# An Exposed Phenylalanine Between Prolines and a Barrel Edge: A Nanobody on a Bacterial Cold Shock Domain

On one loop of this target, a phenylalanine follows directly after two prolines and offers its aromatic ring to a partner. The target is a cold shock domain-containing protein from Bacteria; such domains are small β-barrels, best known for binding single-stranded nucleic acids. The binder is a nanobody. Everything below is computed, structures and outcomes alike: these are predictions of binding, not assay results, and whether any of the designs binds in reality is unknown.

Target sequence: MDKTAARGIVPGPSSGVIRSYTPQRPPFGGYITDDTSGKDLYVHKSAVVDAGVAGLEAGQRVTYSIVEDGFGGFKASGLAVGE

Starting nanobody sequence: EVQLVESGGGLVQAGGSLRLSCAASGFTVSRHPMYWYRQAPGKEREWVAAIESGDDIYYADSVKGRFTISRDNSKNTVYLQMNSLKPEDTAVYYCNVLRADDDGRYKHYWGQGTQVTVSS

Structure prediction before any mutation:
Amino acid sequence: MDKTAARGIVPGPSSGVIRSYTPQRPPFGGYITDDTSGKDLYVHKSAVVDAGVAGLEAGQRVTYSIVEDGFGGFKASGLAVGE
Amino acid sequence: EVQLVESGGGLVQAGGSLRLSCAASGFTVSRHPMYWYRQAPGKEREWVAAIESGDDIYYADSVKGRFTISRDNSKNTVYLQMNSLKPEDTAVYYCNVLRADDDGRYKHYWGQGTQVTVSS
């Protein structure tokens, strides 16, 4: 945990725990505490809808791929609940 | 360096209007989600309006139909047009951007705020 928290977020398959999800108000999505990096990973509600997931709640485990966006950030893609 | 400077606040009578401006530097307003929040004395900061990077616009229920968010990309500025103001709208209004930091993590960046006071 602490060793991985010192590392940056890197693209590729990952898993984590939902910290928060607020699709009706900012940030119109939520944050995942990523298992490998220990850092927060932003997820927009559109990525949740695109994955066919009805919604997210704090404490749920998720799997995903970390991808770079065109704005210098990282986001979750291909979300699935479980594991 | 990200910088947000709000302006346009003041004292206005109930039923009046004000337009707030948020001048941005260090990033392009058209490419990032931009938000307005407000904080009344003794209350938690609350969200008011949003314009997302794809130009989807959202409002808190308490301001729908009265407030309008917009942006002017040529001036790198976001606006909040506030009509039919009520004493309950009295607050410090903050501009906010959701943007990735150097580590790729999305964070909220805030301005210093501008005071709006609506007299009865």
């Amino acid at each position: 945990m602490d060793k991985t928290a010192a590392r940056g977020i890197v693209p590729g398959p990952s898993s984590g725990v939902i910290r928060s999800y607020t699709p009706q108000r900012p940030p119109f999505g939520g944050y995942i505490t990523d298992d490998t990096s220990g850092k927060d990973l932003y997820v927009h509600k559109s990525a949740v809808v695109d994955a066919g997931v009805a919604g997210l709640e704090a404490g749920q485990r998720v799997t995903y791929s970390i991808v770079e966006d065109g704005f210098g950030g990282f986001k979750a893609s291909g979300l699935a609940v479980g594991e | 360096e990200v910088q947000l400077v709000e302006s346009g606040g003041g004292l206005v009578q109930a039923g009046g209007s004000l337009r707030l401006s948020c001048a941005a530097s260090g990033f392009t307003v058209s490419r990032h989600p931009m938000y307005w929040y407000r904080q009344a004395p003794g209350k938690e900061r609350e969200w008011v309006a949003a314009i997302e990077s794809g130009d989807d616009i959202y409002y808190a229920d308490s301001v729908k139909g009265r407030f309008t968010i917009s942006r002017d990309n040529s001036k790198n500025t976001v606006y909040l047009q506030m009509n039919s103001l009520k004493p309950e709208d009295t607050a410090v209004y903050y501009c906010n951007v959701l943007r990735a930091d150097d580590d790729g993590r999305y964070k909220h960046y805030w301005g210093q705020g501008t005071q709006v006071t609506v007299s009865s």

Numbering runs sequentially along each chain as shown, not by an antibody scheme. The phenylalanine is the target's F28. In the starting model, binder residues Y35 (CDR1), W47 (framework) and A50, E52 and Y58 (CDR2) all packed against it. CDR3 reached the other way, toward target strand residues Y31, K39, Y42 and F74 and the loop residues D69 and G73. The starting design was the first parent, and each trial was compared with the parent of its moment.

## The F28 loop and its neighbours

Trial 1 combined E52->R + R105->I, and the pair was predicted to be deleterious, so the parent stayed. In the parent, E52 in CDR2 packed on F28 and hydrogen-bonded to the target's H44, while R105 in CDR3 lay against K39, a like charge. R52 kept the bond to H44 but lost F28; I105 touched I9 as well as K39. The binder's Y58 also lost its bond to K45, and Y106 its backbone bond to Y31. One plausible reason is that R52 put a positive charge on the side of the site where K45 lies, though the pair cannot be separated.

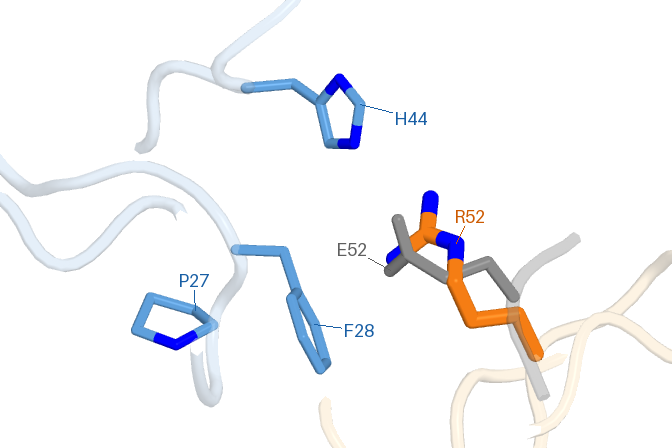
Close-up of E52->R, with the old side chain in gray, the new one in orange and target residues P27, F28 and H44 in blue. Dashes in these pictures mark polar contacts in a single prediction; the text follows the consensus of the predictions, so the two can differ.

Trial 2 changed two CDR2 residues, A50->P + Y58->G, and a large predicted loss followed; the parent was kept. A50 had packed on F28, and Y58 had both packed on F28 and hydrogen-bonded to K45. With the pair in place, the model could no longer settle on a reliable arrangement of the two proteins, so there are no new contacts to read. Glycine has no side chain with which to cover an aromatic ring, which probably contributed, but proline's share is unknown.

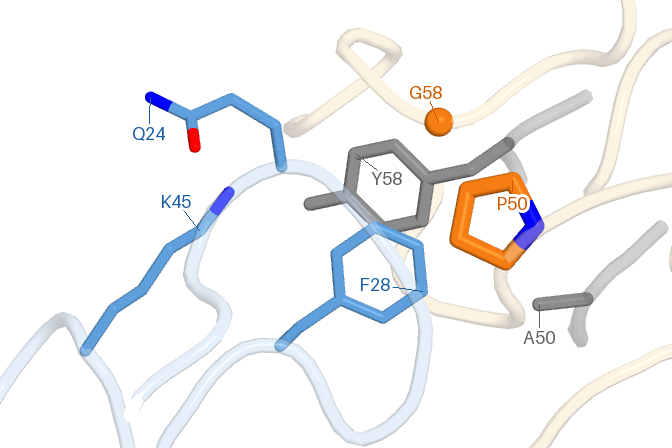
Close-up of Y58->G and A50->P, with target residues Q24, F28 and K45.

Trial 3 paired a CDR1 change with a CDR3 change, Y35->G + L98->Y. It was predicted to be strongly deleterious, and the parent remained in place. Y35 had packed on P26 and F28, and L98 on the target's Y42. No trustworthy complex was modelled for the variant. The loss of an aromatic side chain facing P26 and F28 is a likely factor, yet the larger residue at 98 could have mattered too.

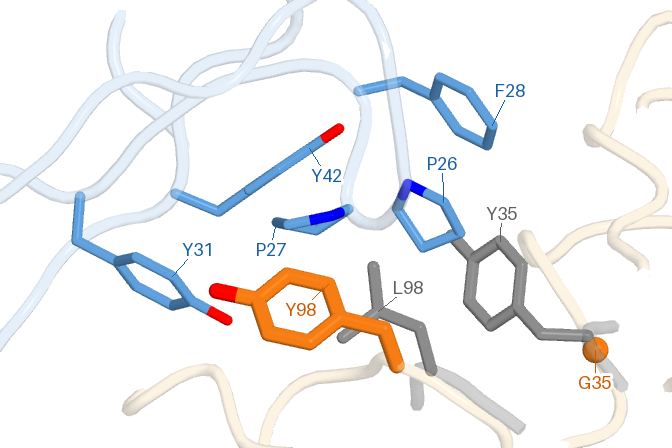
Close-up of L98->Y and Y35->G, with target residues P26, P27, F28, Y31 and Y42.

## The F74 strand and the middle of CDR3

Trial 4 made the single change G104->Y in CDR3, and by the model the variant was less likely to bind; the parent stood. G104 had met F74 through a hydrogen bond between the two backbones. Y104 packed on I9 and F74 instead, and that backbone bond disappeared. Nearby, Y106 lost its backbone bond to Y31 and its contact with G73. The bulk of the new side chain probably kept the loop from lying as close to the strand.

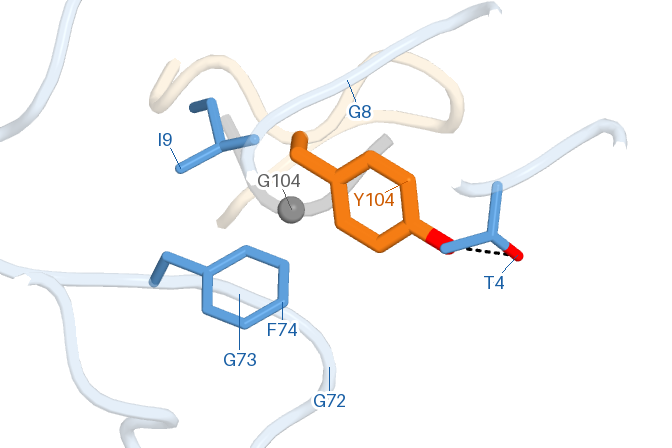
Close-up of G104->Y, with target residues T4, G8, I9, G72, G73 and F74.

Trial 5 joined Y35->F + G104->S, two modest changes in size, and was predicted to be strongly deleterious. The parent was retained. Y35 had lain against P26 and F28, and G104 had held its backbone bond to F74. The model gave no dependable placement for the variant, so the contacts do not show which change did the harm. Crowding by a side chain at 104 is one possibility, consistent with the previous trial.

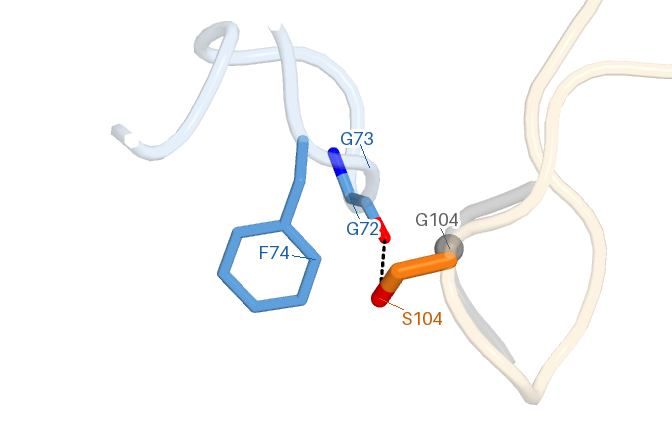
Close-up of G104->S, with target residues G72, G73 and F74.

Trial 6 altered two CDR3 residues, L98->I + Y106->W; a predicted loss resulted, and the parent was not replaced. Y106 had been the busiest residue of the loop: it packed on Y42 and G73, hydrogen-bonded to D69 and made a backbone bond to Y31. In the variant the whole binder shifted. W106 packed on Y31 and D40, with backbone bonds to R19 and D40, while I98 moved from Y42 to P27. G104 exchanged its backbone partner F74 for D40, and the bonds from E52 to H44 and from Y58 to K45 were lost. Tryptophan's greater size may have forced the move, but the change at 98 could have contributed.

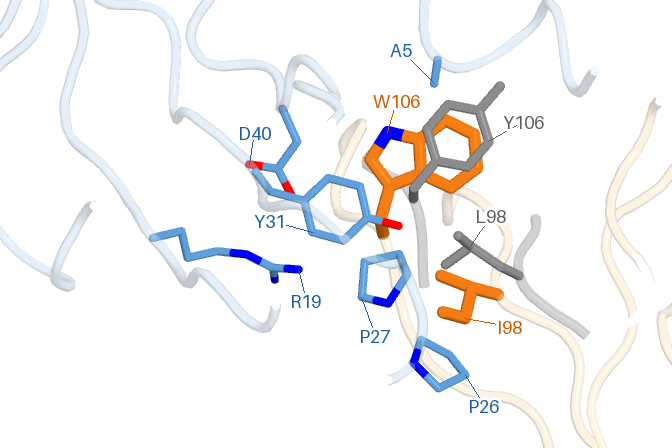
Close-up of Y106->W and L98->I, the old binder laid onto the new pose, with target residues A5, R19, P26, P27, Y31 and D40.

## F71, K39 and the H44 side

Trial 7 brought together R31->W in CDR1 and R105->Y in CDR3, and was predicted to be neutral; the parent carried on unchanged. R31 had packed on F71, and so did W31. Y105 still lay against K39, without the like charge, and added I9. Against that, Y106 lost its backbone bond to Y31. That loss may have offset whatever was gained by removing the charge.

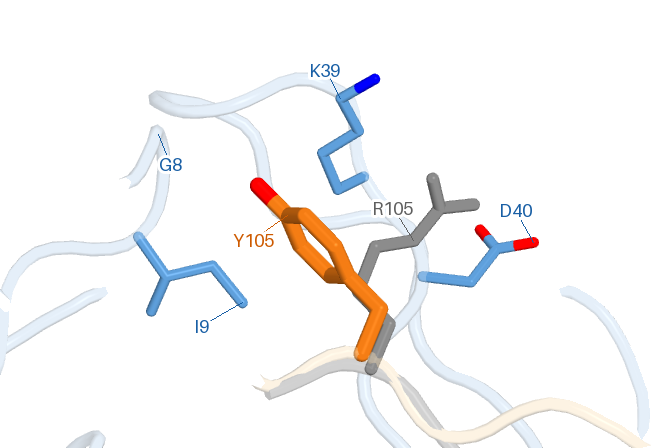
Close-up of R105->Y, with target residues G8, I9, K39 and D40.

Trial 8 tested E52->T by itself, and the predicted loss was large, leaving the parent in place. E52 had packed on F28 and hydrogen-bonded to H44. Threonine is shorter and uncharged, so it probably could not do both jobs. No reliable complex was modelled, and since nothing else was altered, the loss belongs to this position.

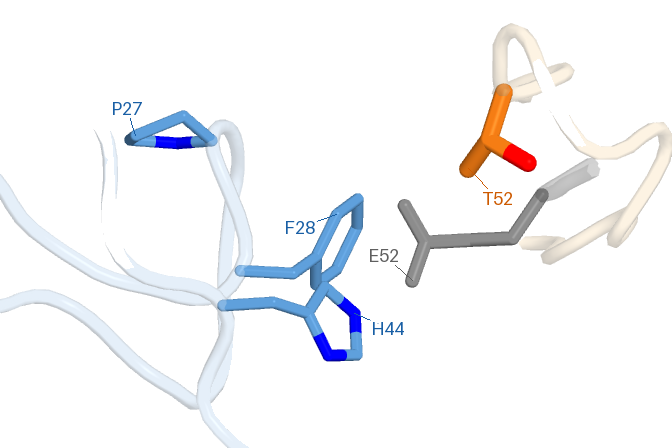
Close-up of E52->T, with target residues P27, F28 and H44.

Trial 9 combined E52->Y + L98->F, adding an aromatic ring in CDR2 and another in CDR3. The pair was predicted to be strongly deleterious, and the parent was kept. E52's contacts with F28 and H44 and L98's contact with Y42 had no modelled replacements, because no confident arrangement emerged. Tyrosine lacks glutamate's negative charge, which may have mattered, but the two changes were not separated.

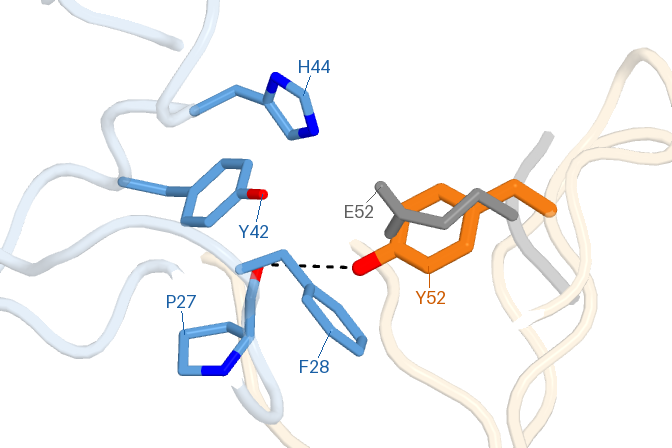
Close-up of E52->Y, with target residues P27, F28, Y42 and H44.

## Y106 and the D69 loop

Trial 10 paired A100->I + Y106->F within CDR3 and was less likely to bind, by the model; the parent stayed. A100 had only grazed F71, G72 and G73, and I100 merely grazed D40. F106 no longer bonded to D69, and the binder shifted. F106 now packed on Y31, D40 and Y42 and made a backbone bond to D40. New contacts appeared, among them S53 on F71, a backbone bond between G104 and D40, and a bond from R105's side chain to the backbone of G38. Meanwhile E52 left F28, L98 left Y42, and Y58 lost K45. Phenylalanine lacks tyrosine's hydroxyl, which plausibly explains the lost bond to D69, if not the whole shift.

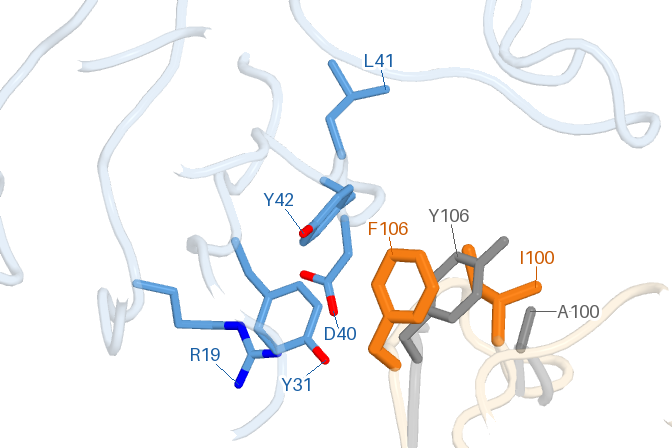
Close-up of Y106->F and A100->I, the old binder laid onto the new pose, with target residues R19, Y31, D40, L41 and Y42.

Trial 11 put the same Y106->F beside a CDR2 change, Y58->W + Y106->F. This time the predicted loss was large, and the parent held its place. Y58 had packed on F28 and bonded to K45; Y106 had bonded to D69. Both changes removed a tyrosine hydroxyl, a likely cost at two polar contacts. The model offered no dependable pose from which to check this.

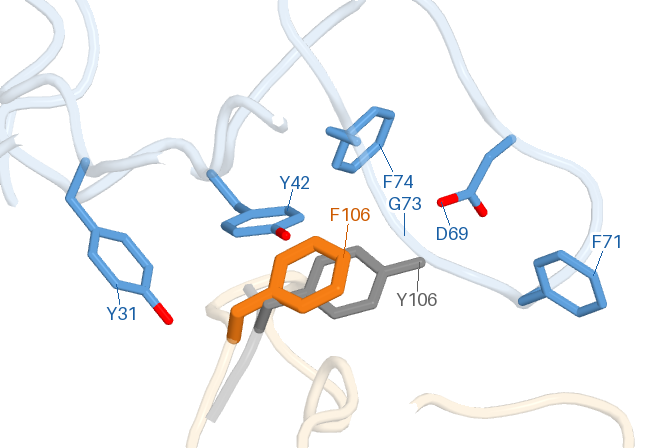
Close-up of Y106->F, the variant laid onto the parent's pose, with target residues Y31, Y42, D69, F71, G73 and F74.

## From F71 to the Y42 face

Trial 12 made one change in CDR1, R31->V, and it was predicted to be neutral, so the parent was not replaced. Both R31 and V31 packed on F71. The contact apparently did not depend on arginine's charge or length.

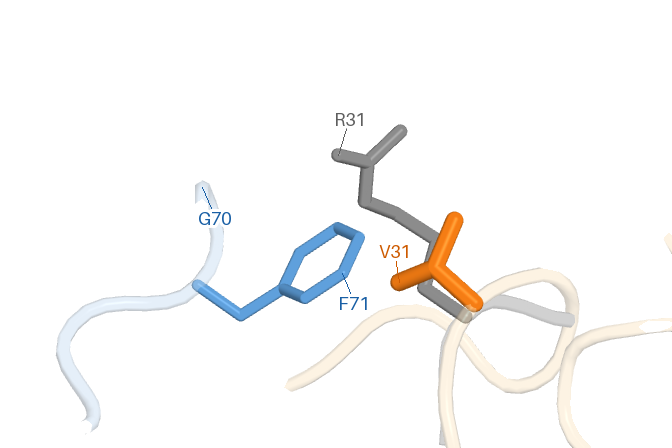
Close-up of R31->V, with target residues G70 and F71.

Trial 13 combined Y35->H in CDR1 with L98->F in CDR3. The pair was predicted to be beneficial and became the new parent. H35 kept P26 but gave up F28. F98, by contrast, packed on P27, Y31 and Y42, where L98 had met only Y42. There were costs elsewhere: W47 left F28, E52 lost its bond to H44, and Y58 its bond to K45. The broader aromatic contact at 98 is the likeliest source of the gain, but histidine's part was not isolated.

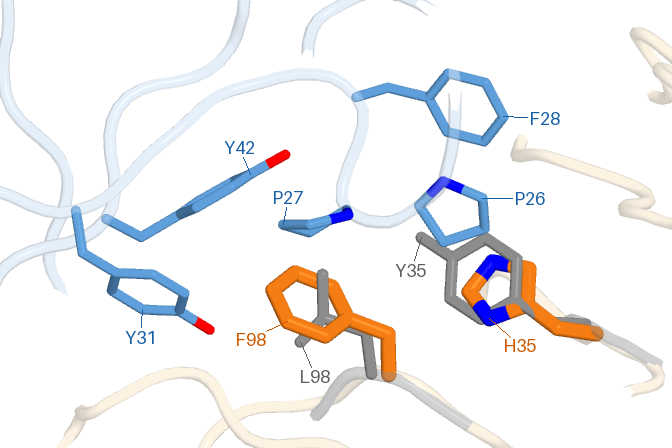
Close-up of L98->F and Y35->H, with target residues P26, P27, F28, Y31 and Y42.

Trial 14 altered CDR3 of the new parent at D101->T + Y106->D, and a large predicted loss followed, so that parent remained. D101 had only grazed G72. Y106 had packed on Y42, G73 and K75, bonded to D69 and made its backbone bond to Y31. No reliable pose was modelled. Aspartate would bring a negative charge toward D69 and offer no ring, a probable cause of the loss, although D101->T was present as well.

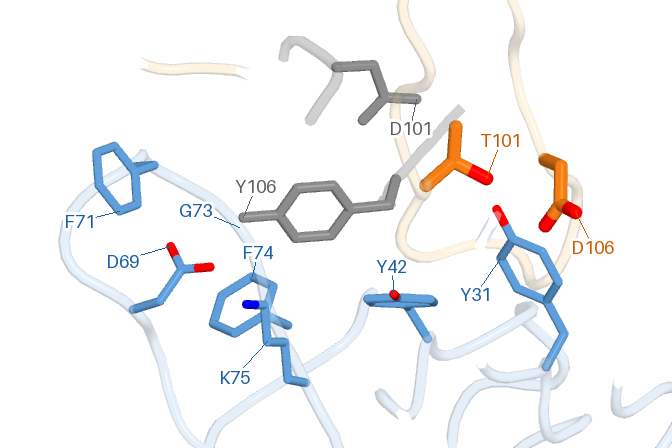
Close-up of Y106->D and D101->T, the variant laid onto the parent's pose, with target residues Y31, Y42, D69, F71, G73, F74 and K75.

## The K39 edge and the paired prolines

Trial 15 made the single change R105->L in CDR3. It brought a predicted gain, and the variant became the parent. R105 had packed on I9 and K39, with its positive charge close to lysine's. L105 packed on the same two residues without that charge, so relief of the repulsion is a reasonable explanation.

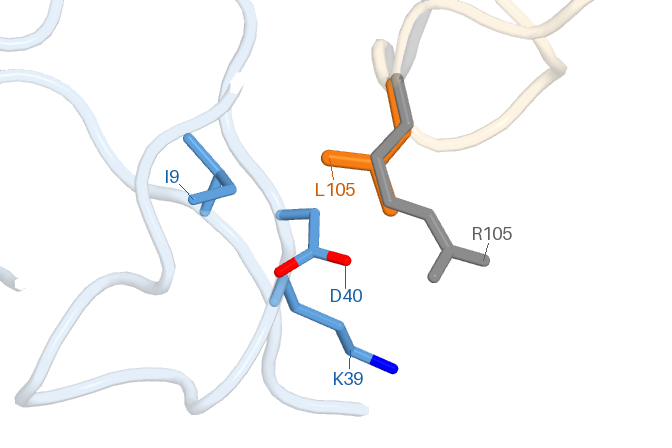
Close-up of R105->L, with target residues I9, K39 and D40.

Trial 16 joined Y58->A in CDR2 with D101->S in CDR3 and was predicted to be deleterious; the parent was kept. Y58 had packed on F28, whereas A58 only skimmed it. Position 101 grazed G72 before and after. The loss of tyrosine's ring against F28 therefore looks the likelier cause, though the two changes were not tested apart.

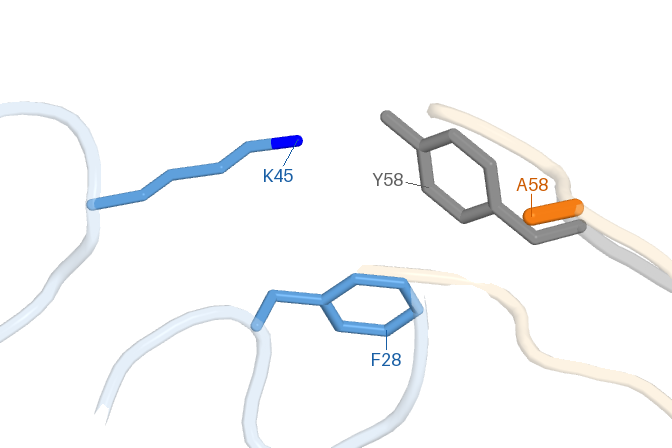
Close-up of Y58->A, with target residues F28 and K45.

Trial 17 combined S30->R in CDR1 with H108->F in CDR3, and the variant was more likely to bind, by the model, so it replaced the parent. Residue 30 had no steady contact with the target in either form. H108 had skimmed P26 and P27, while F108 packed firmly on both. A larger nonpolar ring against the prolines probably helped; any contribution from R30 is not visible in the contacts.

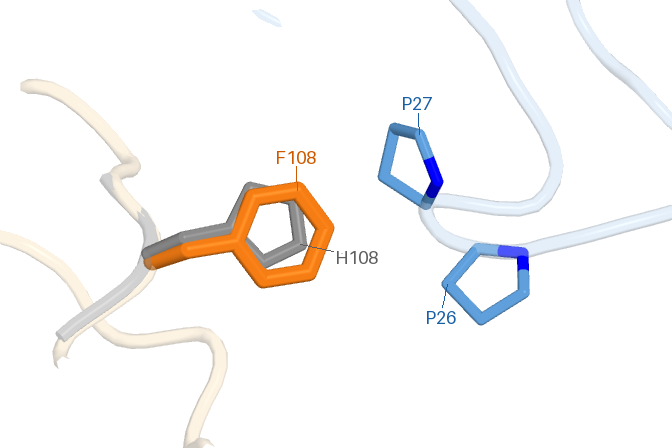
Close-up of H108->F, with target residues P26 and P27.

## The assembled interface

The variant from Trial 17 was the overall best, a large predicted gain over the starting design, with a confidently modelled interface. It carried S30->R, Y35->H, L98->F, R105->L and H108->F.

Final nanobody sequence: EVQLVESGGGLVQAGGSLRLSCAASGFTVRRHPMHWYRQAPGKEREWVAAIESGDDIYYADSVKGRFTISRDNSKNTVYLQMNSLKPEDTAVYYCNVFRADDDGLYKFYWGQGTQVTVSS

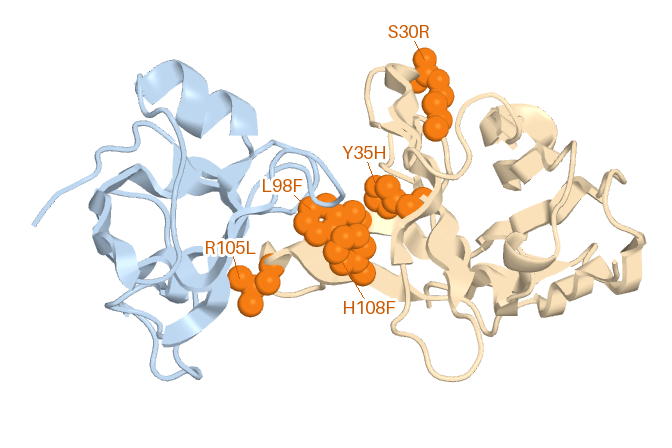
The whole final complex, with the target in pale blue, the binder in pale orange and the side chains that differ from the start as orange spheres.

## What this target wants from a binder

The predictions favor a CDR3 that lays nonpolar and aromatic side chains along the P26-P27 loop and the neighbouring strands. Phenylalanine at binder position 98, against P27, Y31 and Y42, appeared in a beneficial pair, but also in a deleterious one beside E52->Y, so it depends on its surroundings. Phenylalanine at 108 suits P26 and P27, with the caution that it arrived together with S30->R.

Beside K39, the predictions favor leucine at 105 over arginine. Removing the charge was no guarantee: tyrosine came in a neutral pair and isoleucine in a deleterious one. At 104, glycine should stay. Tyrosine alone was deleterious there, serine was strongly so in a pair, and glycine's backbone bond to F74 survives in the final model.

Tyrosine at 106 is best kept for its ring and its bond to D69. Tryptophan, phenylalanine and aspartate all appeared in losing combinations, though never alone. Around F28, the predictions favor keeping E52, which tolerated no tested replacement, and an aromatic Y58, whose replacements all came in losing pairs. The bonds from these residues to H44 and K45 seem less essential, since the final model lacks both.

Position 35 accepted histidine in a beneficial pair, while glycine and phenylalanine sat in strongly deleterious ones. Position 31 is permissive, provided it still packs on F71. Above all, the predictions advise against positive charge beside K39, bulk at 104, and small residues where a ring should cover F28.